The target is the probable asparagine synthetase [glutamine-hydrolyzing] (asns) of Dictyostelium discoideum.

Target sequence: CGILAILNSLEEASKLRKKALSLSSRLRHRGPDWNGIYQSSDSILTHERLAIVGLENGAQPLLNEDETIALTVNGEIYNHEKLREDLVATGKHTFKTHSDCEPILHLYEDKGDDFVHMLDGDFAFVVYNKKANSFLAARDPIGVVPLYIGWHKDGSIWFSSEMKAIKDDCYKFQPFPPGHYFSSKTK

Starting nanobody, numbered sequentially along the chain: EVQLLESGGGEVQPGGSLRLSCAASGFTVSISYISWYRQAPGKQREWVSVIYAQGRTYYAESVKGRFTISRDNAKNTLYLQMSSLRAEDTAVYYCVQGSKFVGQDYWGQGTLVTVKP

All structures and outcomes here are computed predictions, and none has been confirmed by experiment.

Problem: What happens when the binder takes Ser32 to Asn and Ser35 to Val in CDR1, plus Tyr58 to Met in CDR2?

Solution: The set is predicted to be strongly deleterious and is dropped. Originally, Tyr58 rests against target Ile142, Ser35 grazes target Pro141, and Ser32 has no steady partner. The variant cannot be placed reliably on the target. Losing the aromatic ring beside Ile142 may matter, but no single replacement can be blamed.

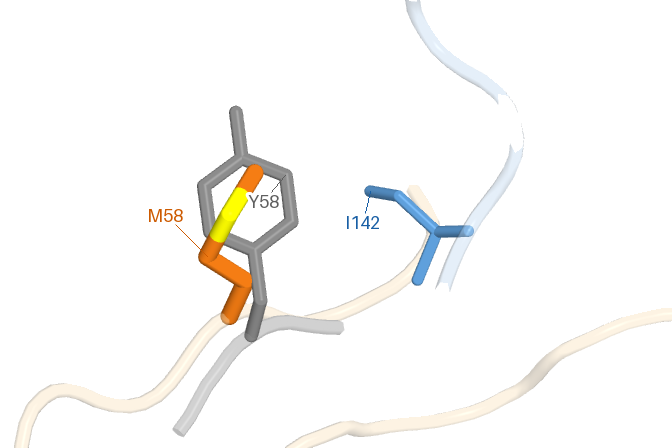
Binder Tyr58 to Met near target Ile142, with the old side chain gray, the new one orange and the target blue. In every panel, a dashed line is a polar contact in that particular model; the text goes by what most predictions agree on, which may be fewer bonds.

Problem: How does the binder fare with Gln97 to Thr, Gly98 to Trp and Lys100 to Ile in CDR3?

Solution: This round is predicted to be very harmful, so the starting design stays. Lys100 had lain against target Tyr181 and Thr186, while Gln97 and Gly98 brushed target His180. No dependable binding arrangement remains, perhaps because the loop cannot accommodate a bulky tryptophan, though the other replacements could contribute.

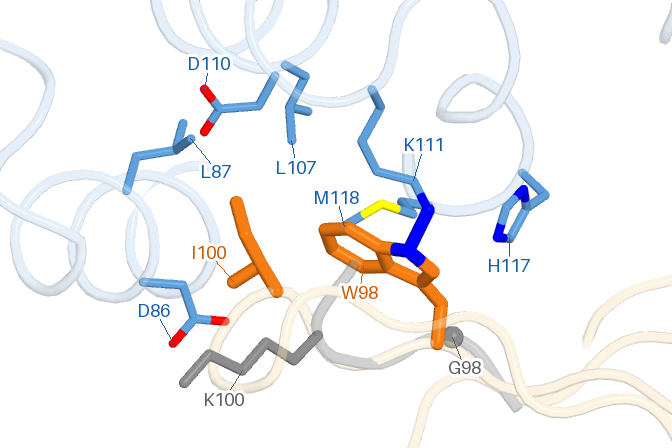
Binder Lys100 to Ile and Gly98 to Trp, with the old binder overlaid on the new pose, near target Asp110, Lys111, His117 and Met118.

Problem: What about Ser32 to Thr in CDR1, with Phe101 to Ser and Val102 to Leu in CDR3?

Solution: Predicted to be beneficial, this combination becomes the best design so far. Thr32 meets target His117, where serine made no lasting contact. Phe101 had lain against target Ile149, Trp151, Pro177 and His180, whereas Ser101 touches Tyr181.

Leu102, unlike the unengaged valine, reaches target Ile149, Phe176, Pro177 and Phe182, and takes over the backbone hydrogen bond with Tyr181. The job of covering this hydrophobic patch seems to shift one position along the loop, although the gain belongs to the set.

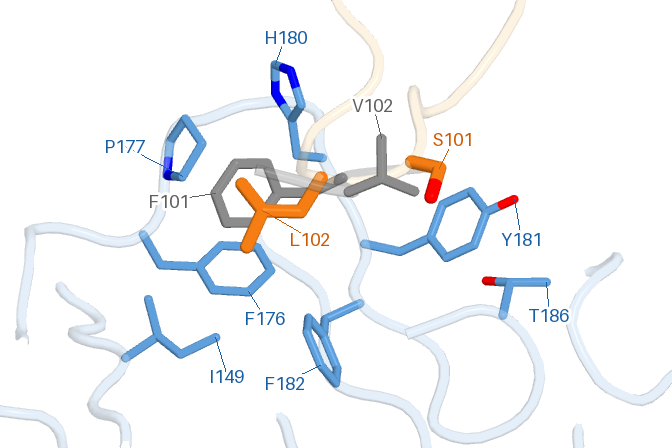
Binder Phe101 to Ser and Val102 to Leu among target Ile149, Phe176, Pro177, Tyr181 and Phe182.

Problem: What follows from Arg56 to Asn in CDR2 and Ser99 to Tyr in CDR3?

Solution: The pair is predicted to be highly deleterious and is set aside. Arg56 had touched target Tyr78 and formed a salt bridge with Asp120. Ser99 had sat against target Val116, hydrogen bonding to the backbone of Gly179, His180 and Tyr181. The variant has no reliable placement, which could reflect lost charge, crowding or both.

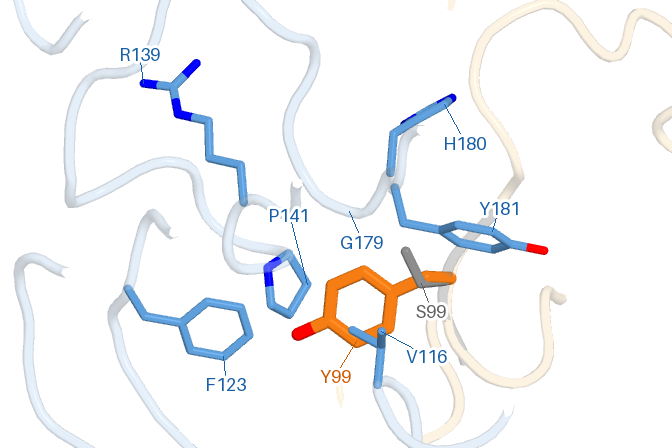
Binder Ser99 to Tyr among target Val116, Phe123, Gly179, His180 and Tyr181.

Problem: How do Ser101 to Trp and Leu102 to Val work out in CDR3?

Solution: They are predicted to be very harmful, and neither is kept. Ser101 had touched target Tyr181 and Leu102 had covered the hydrophobic patch, but now the binder's position is uncertain. Valine may be too short for the patch, and a neighboring tryptophan apparently cannot compensate.

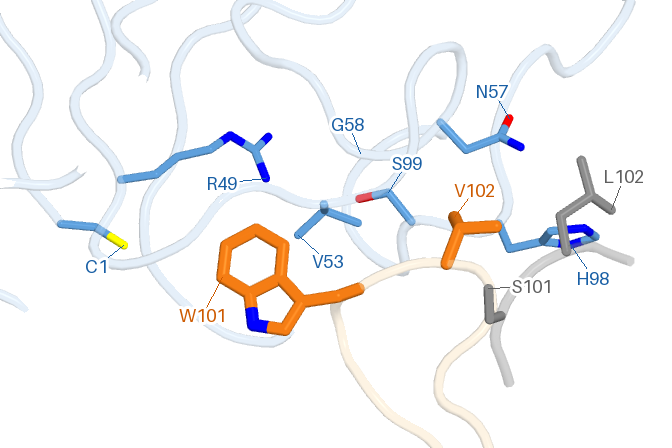
Binder Leu102 to Val and Ser101 to Trp, with the old binder overlaid on the new pose, near target Cys1, Arg49, Val53 and His98.

Problem: What if Leu102 to Val comes with Ser101 to Thr and, in CDR1, Thr32 to Ser?

Solution: This set is predicted to be strongly deleterious too, and is discarded. No trustworthy arrangement replaces the one in which Thr32 met target His117 and Ser101 met Tyr181. Leucine's importance remains an inference. The starting design manages with Val102, but it has Phe101 to cover part of the same patch.

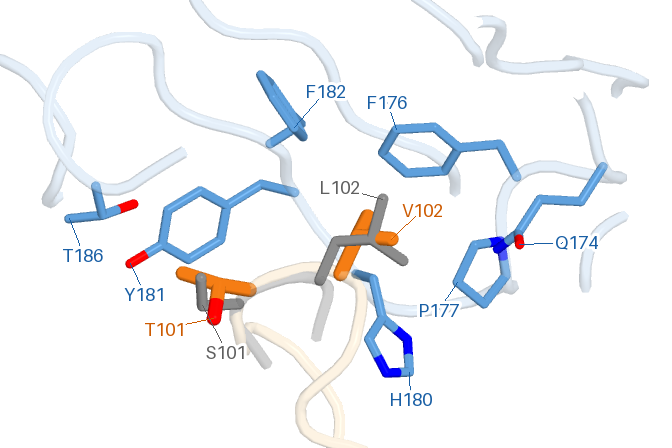
Binder Leu102 to Val and Ser101 to Thr beside target Phe176, Pro177, Tyr181 and Phe182.

Problem: What does Ser99 to Tyr do on its own in CDR3?

Solution: Alone, it is predicted to be very harmful, so serine stays. The binder again loses its reliable placement, this time with Arg56 intact. Serine fits between target Val116 and the backbone from Gly179 to Tyr181, a space probably too tight for tyrosine.

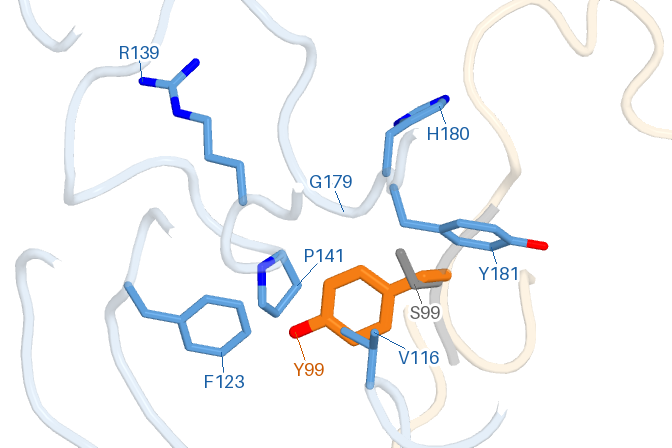
Binder Ser99 to Tyr alone, with target Val116, Phe123, Arg139, Pro141 and Tyr181.

Problem: How does the binder respond to Val50 to Thr in CDR2 and Ser99 to Ala in CDR3?

Solution: The round is predicted to be neutral, and the best design so far is unchanged. Thr50 keeps valine's contact with target Pro141 but loses Ile142. Ala99 gives up serine's hydrogen bonds and nestles against target Val116, His180 and Tyr181, while Leu102 lets go of target Phe176. This suggests that the hydroxyl at binder position 99 is dispensable.

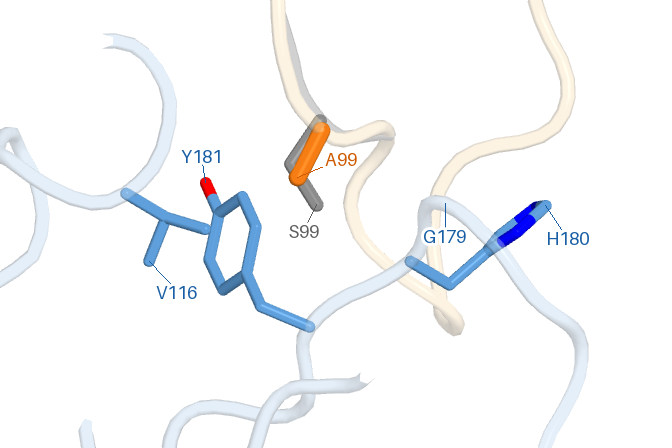
Binder Ser99 to Ala beside target Val116, Gly179, His180 and Tyr181.

Problem: What comes of Ala53 to Ser in CDR2 and Ser99 to Pro in CDR3?

Solution: Together they are predicted to be strongly beneficial, and both are carried forward. Ala53 had no steady partner, but Ser53 hydrogen bonds with target Asn79 and Asp120, polar loop residues suited to a hydroxyl. Pro99 trades serine's hydrogen bonds for packing against target Val116, His117, His180 and Tyr181. Its compact ring may also stiffen the loop, though the two contributions cannot be separated.

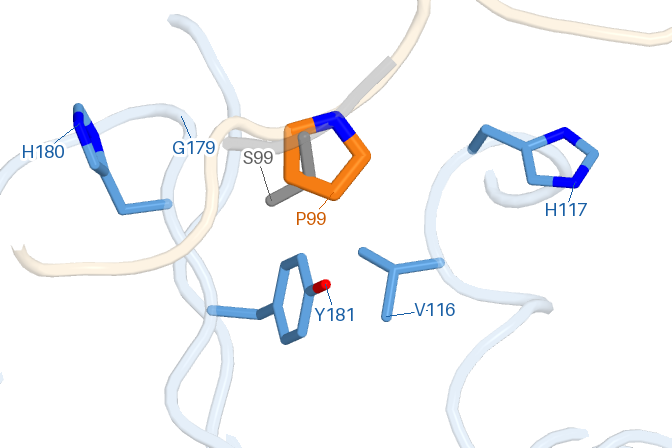
Binder Ser99 to Pro among target Val116, His117, Gly179, His180 and Tyr181.

Problem: What is the effect of Lys100 to Asn in CDR3?

Solution: The replacement is predicted to be highly deleterious, so lysine remains. In the best design so far, Lys100 leans on target His180 and pairs its backbone with Gly179 and Tyr181. With asparagine, no convincing complex emerges. Asparagine could in principle make the same backbone bonds, so it may instead disfavor the extended shape they require.

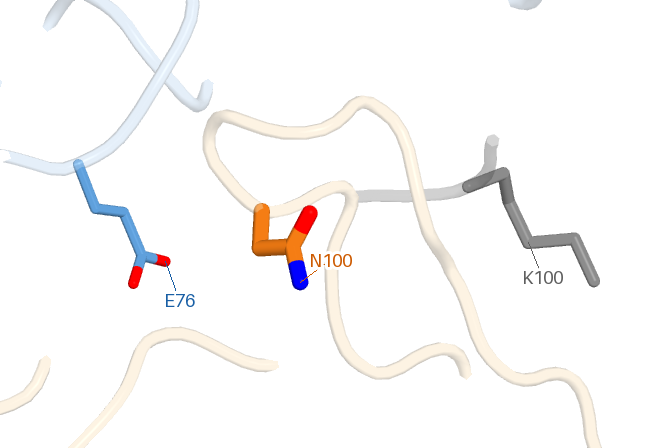
Binder Lys100 to Asn, with the old binder overlaid on the new pose, near target Glu76.

Problem: And Gly98 to Asn, in the same loop?

Solution: It is predicted to be very harmful, and glycine is retained. Gly98 only skims target His117, and Asn98 adds faint contacts with Pro141 and Gly179. New hydrogen bonds appear elsewhere, but binder Thr32 loses its hold on target His117, and binder Tyr33 loses its backbone bond there. The added side chain may be disturbing how CDR1 sits.

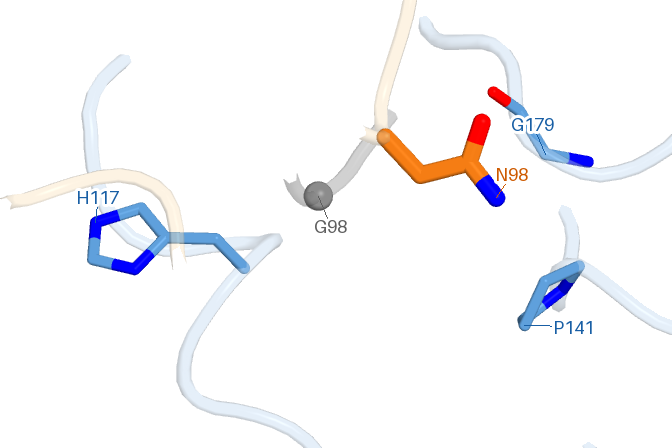
Binder Gly98 to Asn near target His117, Pro141 and Gly179.

Problem: How does Gln97 to Arg in CDR3 compare?

Solution: Arginine is predicted to be helpful and joins the best design so far. Glutamine had touched and hydrogen bonded to target His117. Arg97 still lies against that residue and adds a salt bridge to target Asp114. The charge pairing plausibly outweighs the lost hydrogen bonds to His117, including those from binder Thr32.

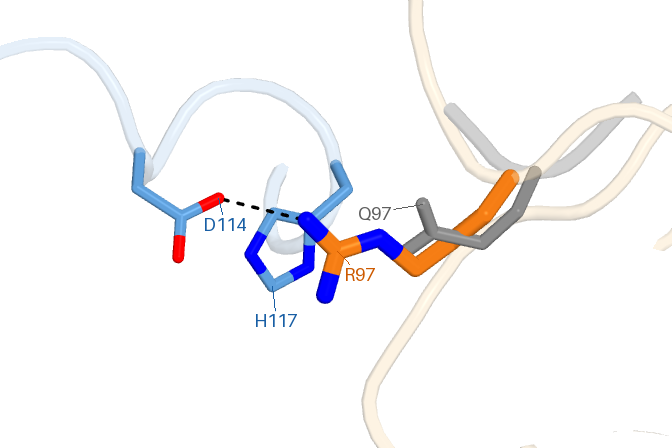
Binder Gln97 to Arg with target Asp114 and His117.

Problem: What happens with Arg97 to Met at that same position?

Solution: This round is predicted to be strongly deleterious, so arginine stays. Methionine preserves the contact with target His117 but cannot form the salt bridge, which supports a role for the positive charge. Binder Ser53 also loses its bond to target Asn79, and contacts regained by binder Thr32 and Val50 apparently do not compensate.

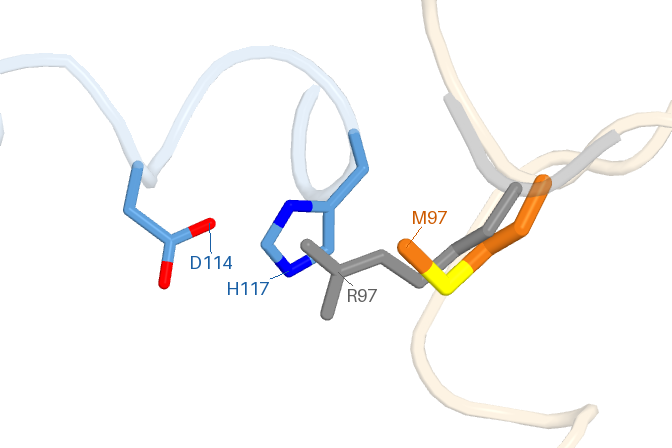
Binder Arg97 to Met with target Asp114 and His117.

Problem: What do Pro99 to Met and Leu102 to Phe bring to CDR3?

Solution: The pair is predicted to be very harmful and is not adopted. Met99 loses proline's contact with target His117 but reaches Phe123, Ala138 and Gly179. Phe102 keeps leucine's current partners and adds target Ile149, Trp151 and Phe176. These broader contacts do not explain the decline, though strain or lost loop rigidity might.

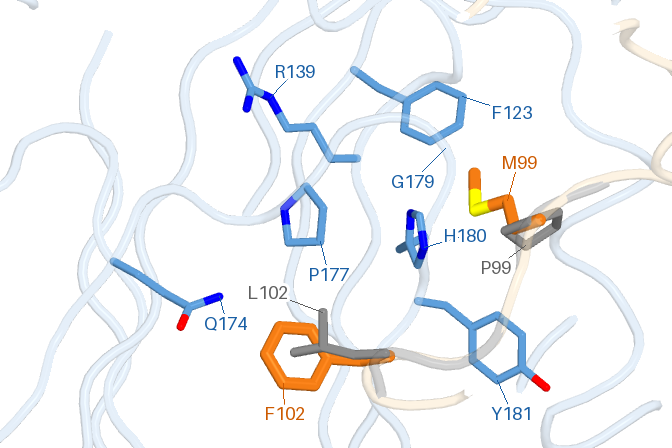
Binder Leu102 to Phe and Pro99 to Met among target Phe123, Pro177, Gly179, His180 and Tyr181.

The best design overall carries Ser32 to Thr, Ala53 to Ser, Gln97 to Arg, Ser99 to Pro, Phe101 to Ser and Val102 to Leu. Together these are predicted to be strongly beneficial relative to the start, and the interface is modeled with confidence.

Its sequence: EVQLLESGGGEVQPGGSLRLSCAASGFTVSITYISWYRQAPGKQREWVSVIYSQGRTYYAESVKGRFTISRDNAKNTLYLQMSSLRAEDTAVYYCVRGPKSLGQDYWGQGTLVTVKP

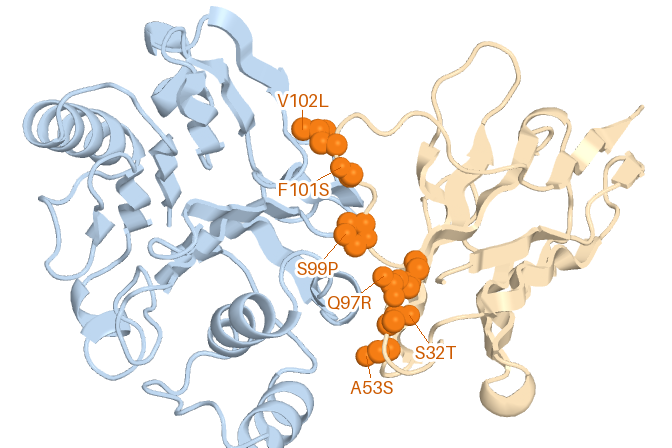
The whole final complex, with the target pale blue, the binder pale orange and side chains that differ from the start as orange spheres.

For this target, the predictions favor a CDR3 with a positive side chain at 97 facing target Asp114, glycine at 98, and a compact residue such as proline at 99. They favor Lys100 pairing with the target backbone at Gly179 and Tyr181, and a hydrophobic leucine at 102 against target Pro177 and Phe182.

Elsewhere in the favored model, binder Thr32 and Tyr33 hold target His117, and a small polar Ser53 bonds to target Asn79 and Asp120. Binder Trp47, Val50, Tyr52 and Tyr58 supply aromatic and nonpolar surface around target Pro141 and Ile142.

The predictions argue most directly against methionine at binder position 97, asparagine at 98 or 100, and tyrosine at 99. From combined replacements only, they also discourage valine at 102 without Phe101, and enlarging positions 99 and 102 together.